The target was a PadR N-terminal domain-containing transcription regulator, with the sequence: MYDLTGFQRDLLYVIGGLDDPHGLALKAELEGYYDTEIHHGRLYPNLDTLVDKGLVEKLQMDRRTNLYKLTARGQREIDARREWEQQYLRDTLSAA

The starting design was an 83-residue minibinder: QDYTVEYRPYDEDLGEPIIKVKFGKNILLGYYEEKDDVKRLYFFLRTEVNGVIFNIFVGEADVSNMSEDQIIELALKVVDRVQ

A model of the two together, with the target as the first chain:
């Protein structure tokens, strides 16, 4: 996780949270979070980086569509990051 | 100085680069997009710094009227510019 850019981390989380998304689903989900348009050319190089790092598997659904899913290592990296970050997070709902 | 060039027909390239130029430890990636009847190629420098792989946008071009050989020549010019 520390060897990923912020965009690559966000992308990894979204892949884990969706059910085997294709690239357009990932783009739409991130555009909703960032509240800005994400260029097609920014998305795919970073997806390929995650695949090359062994965190994501690219599955060809048809000639023009790939699906993306976490590998076992990708899932473990997310789980470890979530455990590590919990010690620094505070509840945002405090009784007034 | 040694470049490895891979080119793929763009009609098969949704989500894949149509051109890769490997030079040293770096890769120039060219991603194709067609928008408003304009065919564009977007170039990213894939480089690694301290174990982090960056994909850095380094240029774009209208390739609507370019042959394969002209696209390869363009990519090689971009490689020369980023070195």
């Amino acid at each position: 996780m520390y060897d990923l850019t912020g965009f690559q981390r966000d992308l990894l989380y979204v892949i884990g949270g969706l059910d085997d998304p294709h690239g357009l689903a990932l783009k739409a989900e991130l555009e909703g979070y960032y509240d800005t348009e994400i260029h097609h050319g920014r998305l795919y190089p970073n997806l390929d980086t995650l695949v090359d790092k062994g965190l994501v598997e690219k599955l060809q659904m048809d000639r023009r569509t790939n699906l993306y899913k976490l590998t076992a290592r990708g899932q473990r990296e997310i789980d470890a990051r979530r455990e590590w970050e919990q010690q620094y997070l505070r509840d945002t709902l405090s009784a007034a | 100085q040694d470049y490895t060039v891979e080119y793929r027909p763009y009609d098969e390239d949704l989500g894949e680069p149509i051109i890769k130029v490997k030079f040293g430890k770096n890769i120039l990636l060219g991603y194709y997009e067609e928008k408003d009847d304009v065919k564009r190629l977007y170039f990213f420098l894939r480089t690694e710094v301290n174990g982090v792989i960056f994909n850095i946008f380094v240029g774009e071009a209208d390739v609507s009227n370019m042959s394969e050989d002209q696209i390869i020549e363009l990519a090689l010019k971009v490689v020369d510019r980023v070195q």

The site centred on the target's helical stretch from His40 to Lys53 and its neighbouring loops, against which the binder laid its third, fourth and fifth strands. Every structure and binding outcome described here was computed, not measured. Each trial altered the template, meaning the best design so far, and was compared with it.

Trial 1 changed the binder's glutamate 12 to leucine, glutamate 33 to isoleucine and asparagine 55 to tyrosine, and was predicted to weaken binding greatly. Loop residue Glu12 had no stable partner, but Glu33 had hydrogen-bonded to target His39, and Asn55 to target Asn46, Thr49 and the Pro45 backbone. The variant could not be placed reliably, so losing those bonds was only a plausible cause.

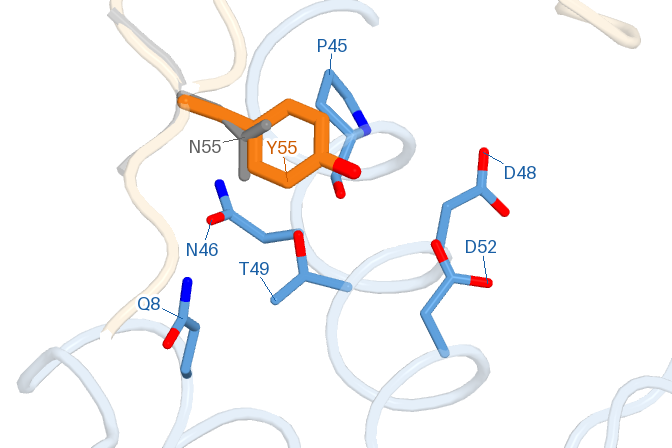
Asparagine 55 to tyrosine, overlaid on the template's pose, with the old side chain gray, the new orange and target residues, including Asn46 and Thr49, blue. Throughout, dashed lines are the polar contacts of just the one model drawn; a bond that most other predictions lack is treated as absent in the text.

In trial 2, isoleucine 18 to proline and arginine 46 to serine left predicted binding about the same. Position 18 made no lasting contact either way. Ser46, on the fourth strand, gave up a salt bridge to target Asp52, suggesting that this bridge contributed little.

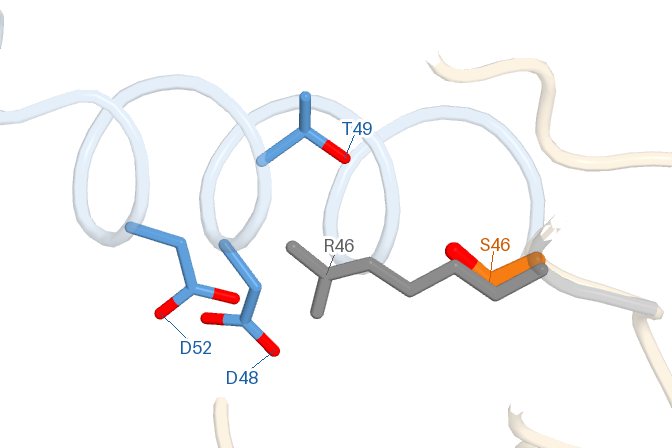
Arginine 46 to serine, near target Asp48, Thr49 and Asp52.

Trial 3 paired glutamate 33 to tyrosine with asparagine 55 to leucine, and predicted binding weakened sharply. No dependable complex emerged. Leucine is close to asparagine in size but lacks the amide that had bonded to the target helix, although its effect could not be separated from that of Tyr33.

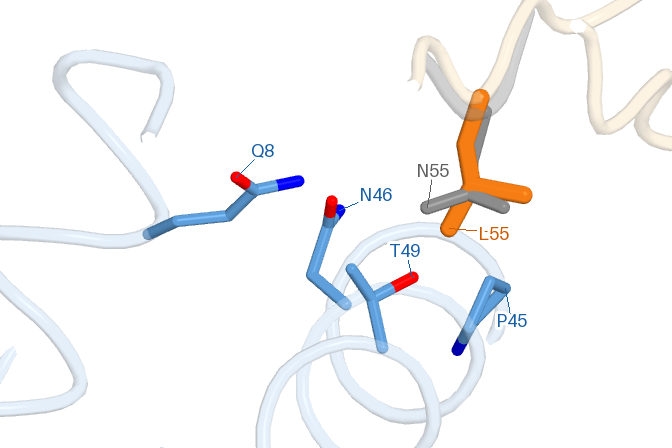
Asparagine 55 to leucine, overlaid on the template's pose, near target Pro45, Asn46 and Thr49.

Leucine 14 to phenylalanine and tyrosine 32 to phenylalanine, in trial 4, made little difference to predicted binding. Both original residues had grazed target His40. Phe32 still did, while Phe14 reached from its loop to lie against target His40 and Tyr44. Hydrogen bonds to target His39 and Lys53 disappeared elsewhere, perhaps offsetting the added packing.

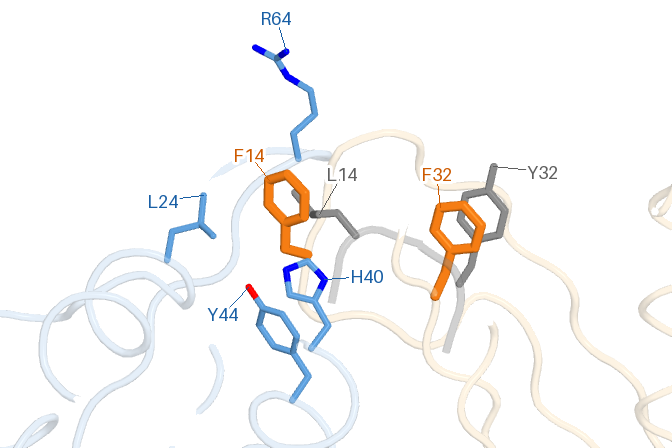
Leucine 14 and tyrosine 32, each to phenylalanine, near target His40 and Tyr44.

Trial 5, tyrosine 31 to tryptophan with valine 52 to serine, was predicted to weaken binding severely. Tyr31, on the third strand, had rested against target Tyr44 and Pro45, and Val52 against target Asp3. An oversized ring or the loss of valine's packing could have been responsible, but the variant's placement was too uncertain to tell.

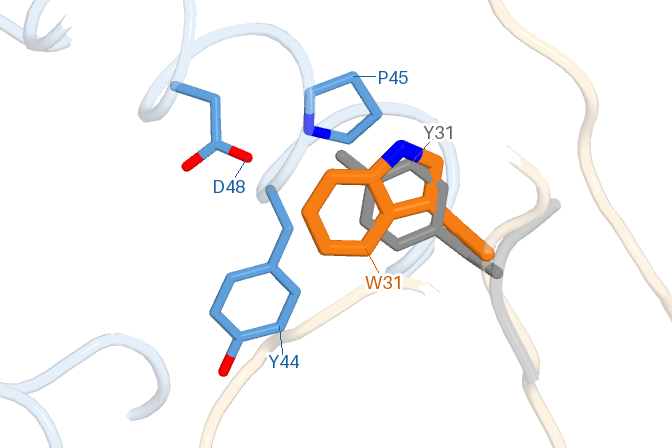
Tyrosine 31 to tryptophan, near target Tyr44, Pro45 and Asp48.

Trial 6 combined tyrosine 31 to isoleucine, arginine 46 to glutamine and isoleucine 53 to leucine, weakening predicted binding. The changes removed the ring beside target Tyr44 and the charge facing target Asp52, and reshaped the side chain against target Thr49 and Lys53. The model was unreliable, and no single change could be blamed.

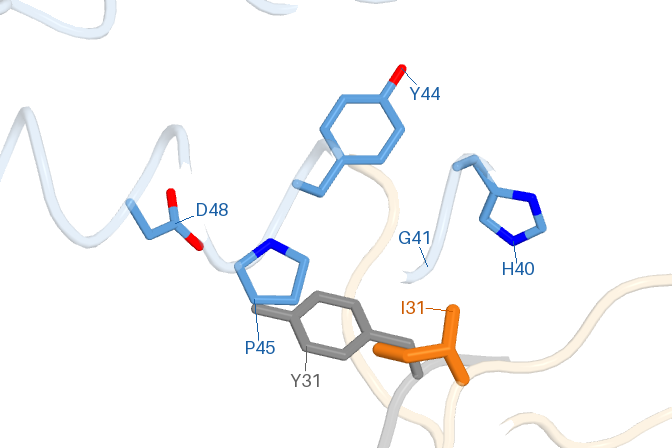
Tyrosine 31 to isoleucine, near target Tyr44, Pro45 and Asp48.

With tyrosine 31 to tryptophan and phenylalanine 44 to tyrosine, trial 7 was predicted to weaken binding. The binder's Phe44 had lain against target Gly41 and Arg42, close to the patch covered by its Tyr31. Enlarging both rings may have crowded the helix, though no trustworthy structure showed this.

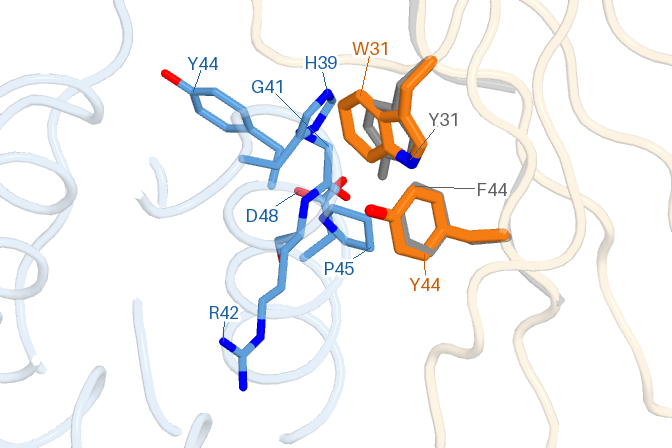
Tyrosine 31 to tryptophan and phenylalanine 44 to tyrosine, overlaid on the template's pose, near target Gly41, Tyr44 and Pro45.

Trial 8 changed arginine 46 to phenylalanine alone, and predicted binding was essentially unchanged. The salt bridge gave way to ring contacts with target Asp48, Thr49 and Asp52. The binder also shifted, meeting target Arg64 and Thr65 while losing contacts with target His39, Arg42 and Lys53, an apparently even exchange.

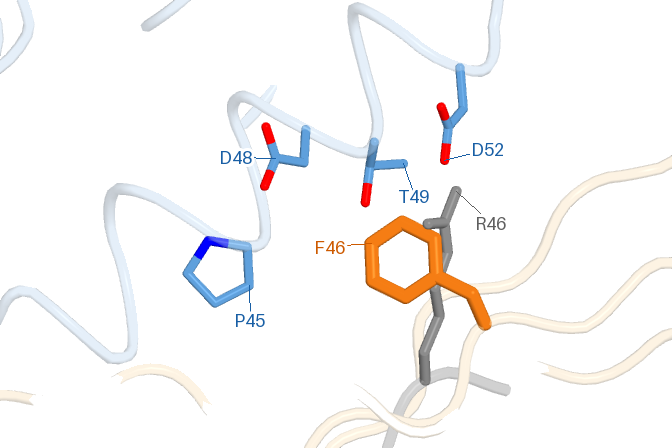
Arginine 46 to phenylalanine, near target Asp48, Thr49 and Asp52.

Trial 9 combined leucine 29 to lysine, phenylalanine 44 to histidine and arginine 46 to phenylalanine, and was predicted to strengthen binding greatly. Where Phe44 had offered only packing, His44 hydrogen-bonded to the backbone of target Gly41 and leaned on target Pro45. Glycine leaves its backbone accessible, which may suit a small polar ring. Phe46 traded the salt bridge for contact with target Pro45 and Asp48. The binder's Tyr31 also settled against that aspartate, and Lys29 brushed it where leucine had made no stable contact. Since Phe46 alone had been neutral, the gain presumably required His44, Lys29 or both, possibly acting with it. All three changes entered the template.

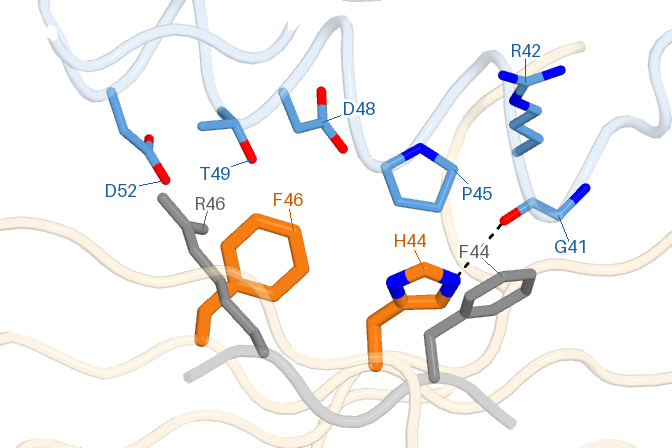
Phenylalanine 44 to histidine and arginine 46 to phenylalanine, near target Gly41, Pro45 and Asp48.

Glutamate 33 to threonine, in trial 10, weakened predicted binding. In the new template, Glu33 lay against target His40 and hydrogen-bonded to its backbone. Threonine only skimmed target His39 and His40, probably being too short to keep the bond.

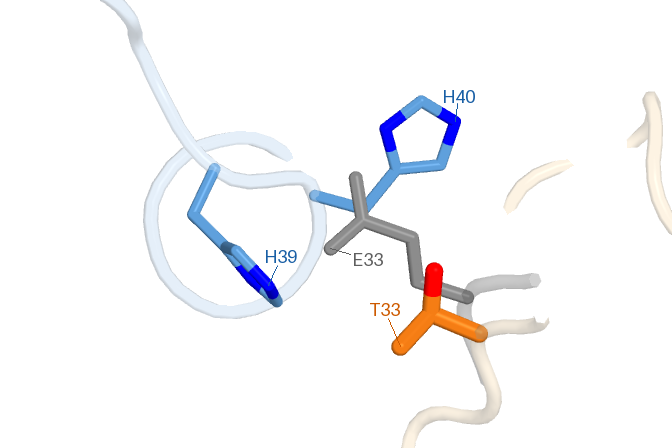
Glutamate 33 to threonine, near target His39 and His40.

Trial 11 changed glutamate 33 to leucine, and modelled binding weakened markedly. Leucine preserved the packing against target His40 but could not form the hydrogen bond, implying that filling this space was not enough.

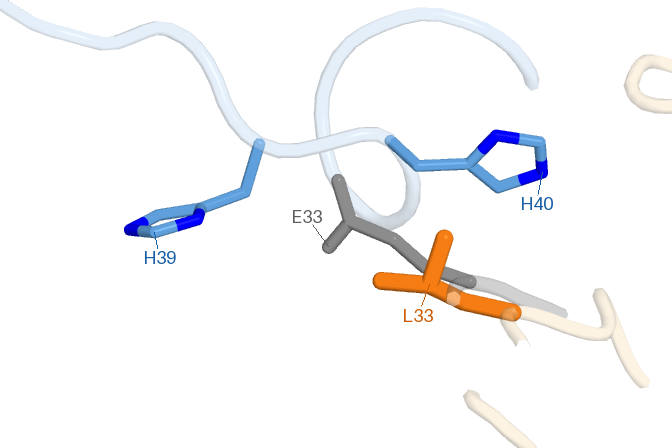
Glutamate 33 to leucine, near target His39 and His40.

In trial 12, tyrosine 31 to methionine and asparagine 55 to threonine were predicted to weaken binding greatly. The template's Tyr31 covered target Tyr44 and Pro45 and hydrogen-bonded to target Asp48, while its Asn55 bonded to target Thr49 and the Pro45 backbone. Flexible methionine and shorter threonine seemed unlikely to reproduce these interactions, but the variant's position remained uncertain.

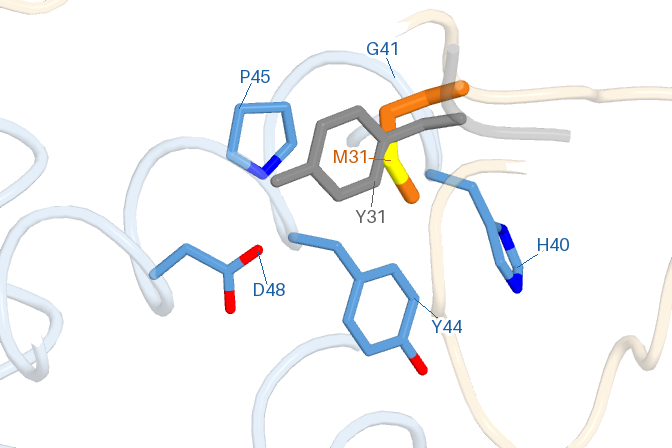
Tyrosine 31 to methionine, near target Tyr44, Pro45 and Asp48.

When trial 13 changed tyrosine 42 to leucine, predicted binding weakened. This fourth-strand position still met target Gly41, but the binder's Glu33 moved its hydrogen bond from target His40 to Gly41, and its Lys35 lost a salt bridge to target Glu37. The aromatic ring may have helped to position those neighbours.

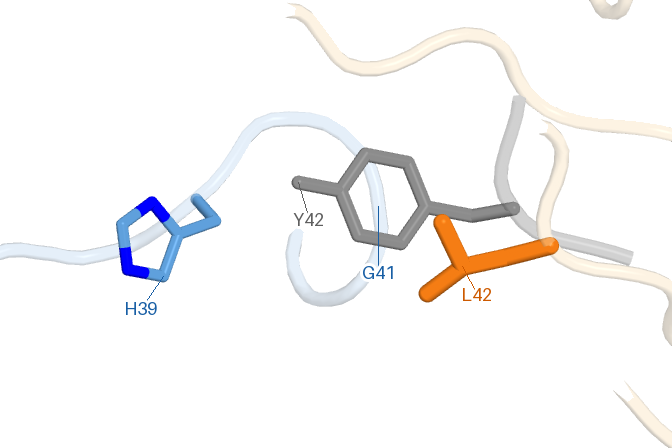
Tyrosine 42 to leucine, near target His39 and Gly41.

Trial 14, glutamate 33 to alanine, brought a large predicted weakening of binding. Alanine kept only faint contact with target His40 and Gly41, and the salt bridge from binder Lys35 to target Glu37 vanished. Together with the threonine and leucine variants, this suggested that position 33 needed both reach and polarity.

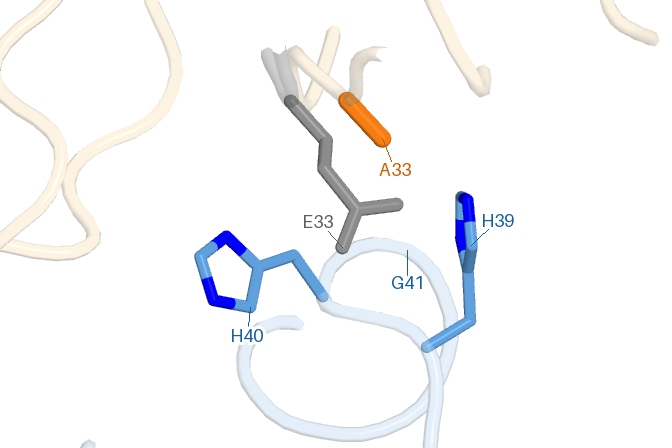
Glutamate 33 to alanine, near target His39, His40 and Gly41.

Tyrosine 31 to leucine, the sole change in trial 15, was predicted to weaken binding severely, and no reliable arrangement was found. Leucine offered neither a flat ring for target Tyr44 and Pro45 nor a hydroxyl for target Asp48. Hydrophobicity alone appeared insufficient here.

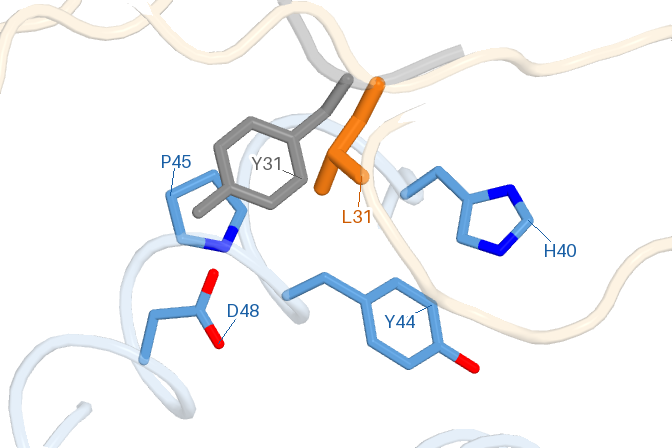
Tyrosine 31 to leucine, near target Tyr44, Pro45 and Asp48.

Trial 16 changed tyrosine 42 to tryptophan and was predicted to strengthen binding. The larger ring retained contact with target Gly41 and extended to target His39. The order of leucine, tyrosine and tryptophan suggested that a broader flat surface better covered the space beside the glycine. Trp42 was carried into the template.

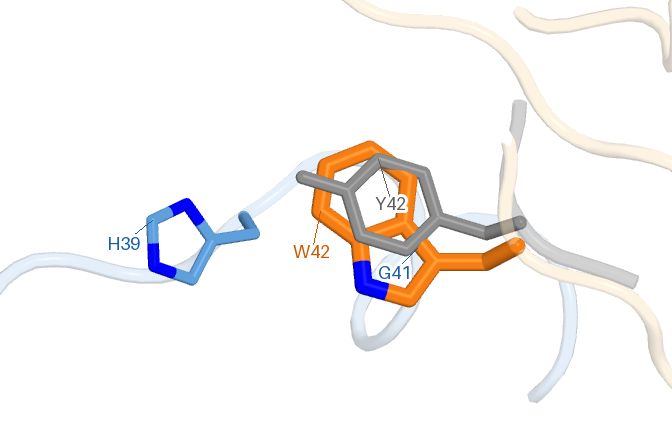
Tyrosine 42 to tryptophan, near target His39 and Gly41.

In trial 17, tyrosine 10 to serine with glutamate 33 to tyrosine weakened computed binding. Ser10 lost a glancing contact with target His40. Tyr33 stayed against that histidine but hydrogen-bonded to target Glu37 and His39 instead of the His40 backbone. The new bonds may have been poor substitutes, although Ser10 could also have contributed.

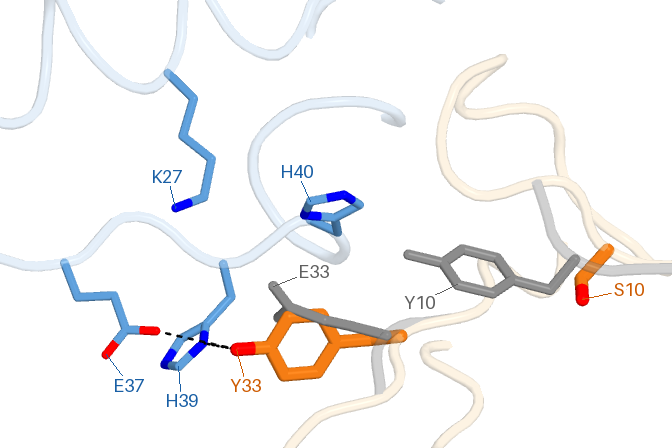
Glutamate 33 to tyrosine and tyrosine 10 to serine, near target Glu37, His39 and His40.

Trial 18 paired leucine 14 to isoleucine with tyrosine 32 to proline, and predicted binding strengthened. Ile14 kept leucine's packing against target Arg64 and Thr65 and its backbone hydrogen bonds to target Arg64 and Asn66, but no longer pressed against target Gln60 or Asn66. Pro32, like the tyrosine, scarcely reached target His40. These contacts did not explain the gain, and neither change was tested alone. Both were kept.

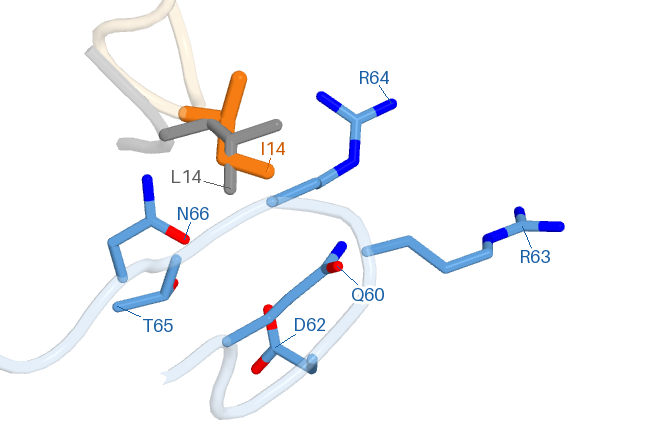
Leucine 14 to isoleucine, near target Gln60, Arg64, Thr65 and Asn66.

The design from trial 18 was the best overall and was predicted to bind far more strongly than the start. It carried Ile14, Lys29, Pro32, Trp42, His44 and Phe46, giving the sequence: QDYTVEYRPYDEDIGEPIIKVKFGKNILKGYPEEKDDVKRLWFHLFTEVNGVIFNIFVGEADVSNMSEDQIIELALKVVDRVQ

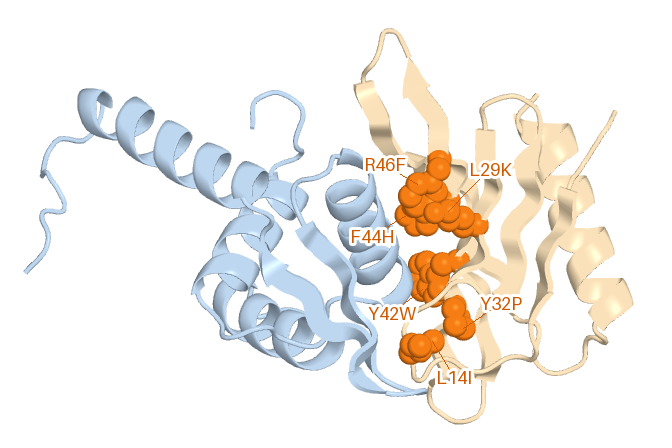
The whole final complex, with the target pale blue, the binder pale orange and side chains differing from the start as orange spheres.

The predictions favored a binder that covered the target helix with rings and anchored itself with well-placed hydrogen bonds. At the centre, this meant tyrosine at binder position 31, against target Tyr44, Pro45 and Asp48, and probably asparagine at 55, bonding to target Asn46 and Thr49, though that residue was never changed alone. Near target His39 to Gly41, they favored a broad aromatic side chain at 42 and a long polar one, glutamate, at 33. Lys29, His44 and Phe46 were favored as a group, and Ile14 and Pro32 as a pair. Salt bridges from binder Asp13, Glu16 and Lys35 to target Arg64, Lys58 and Glu37, respectively, completed the modelled interface but were not tested directly. The predictions argued against replacing the binder's Tyr31 or Asn55, putting a short or nonpolar side chain at 33, and exchanging the ring at 42 for leucine.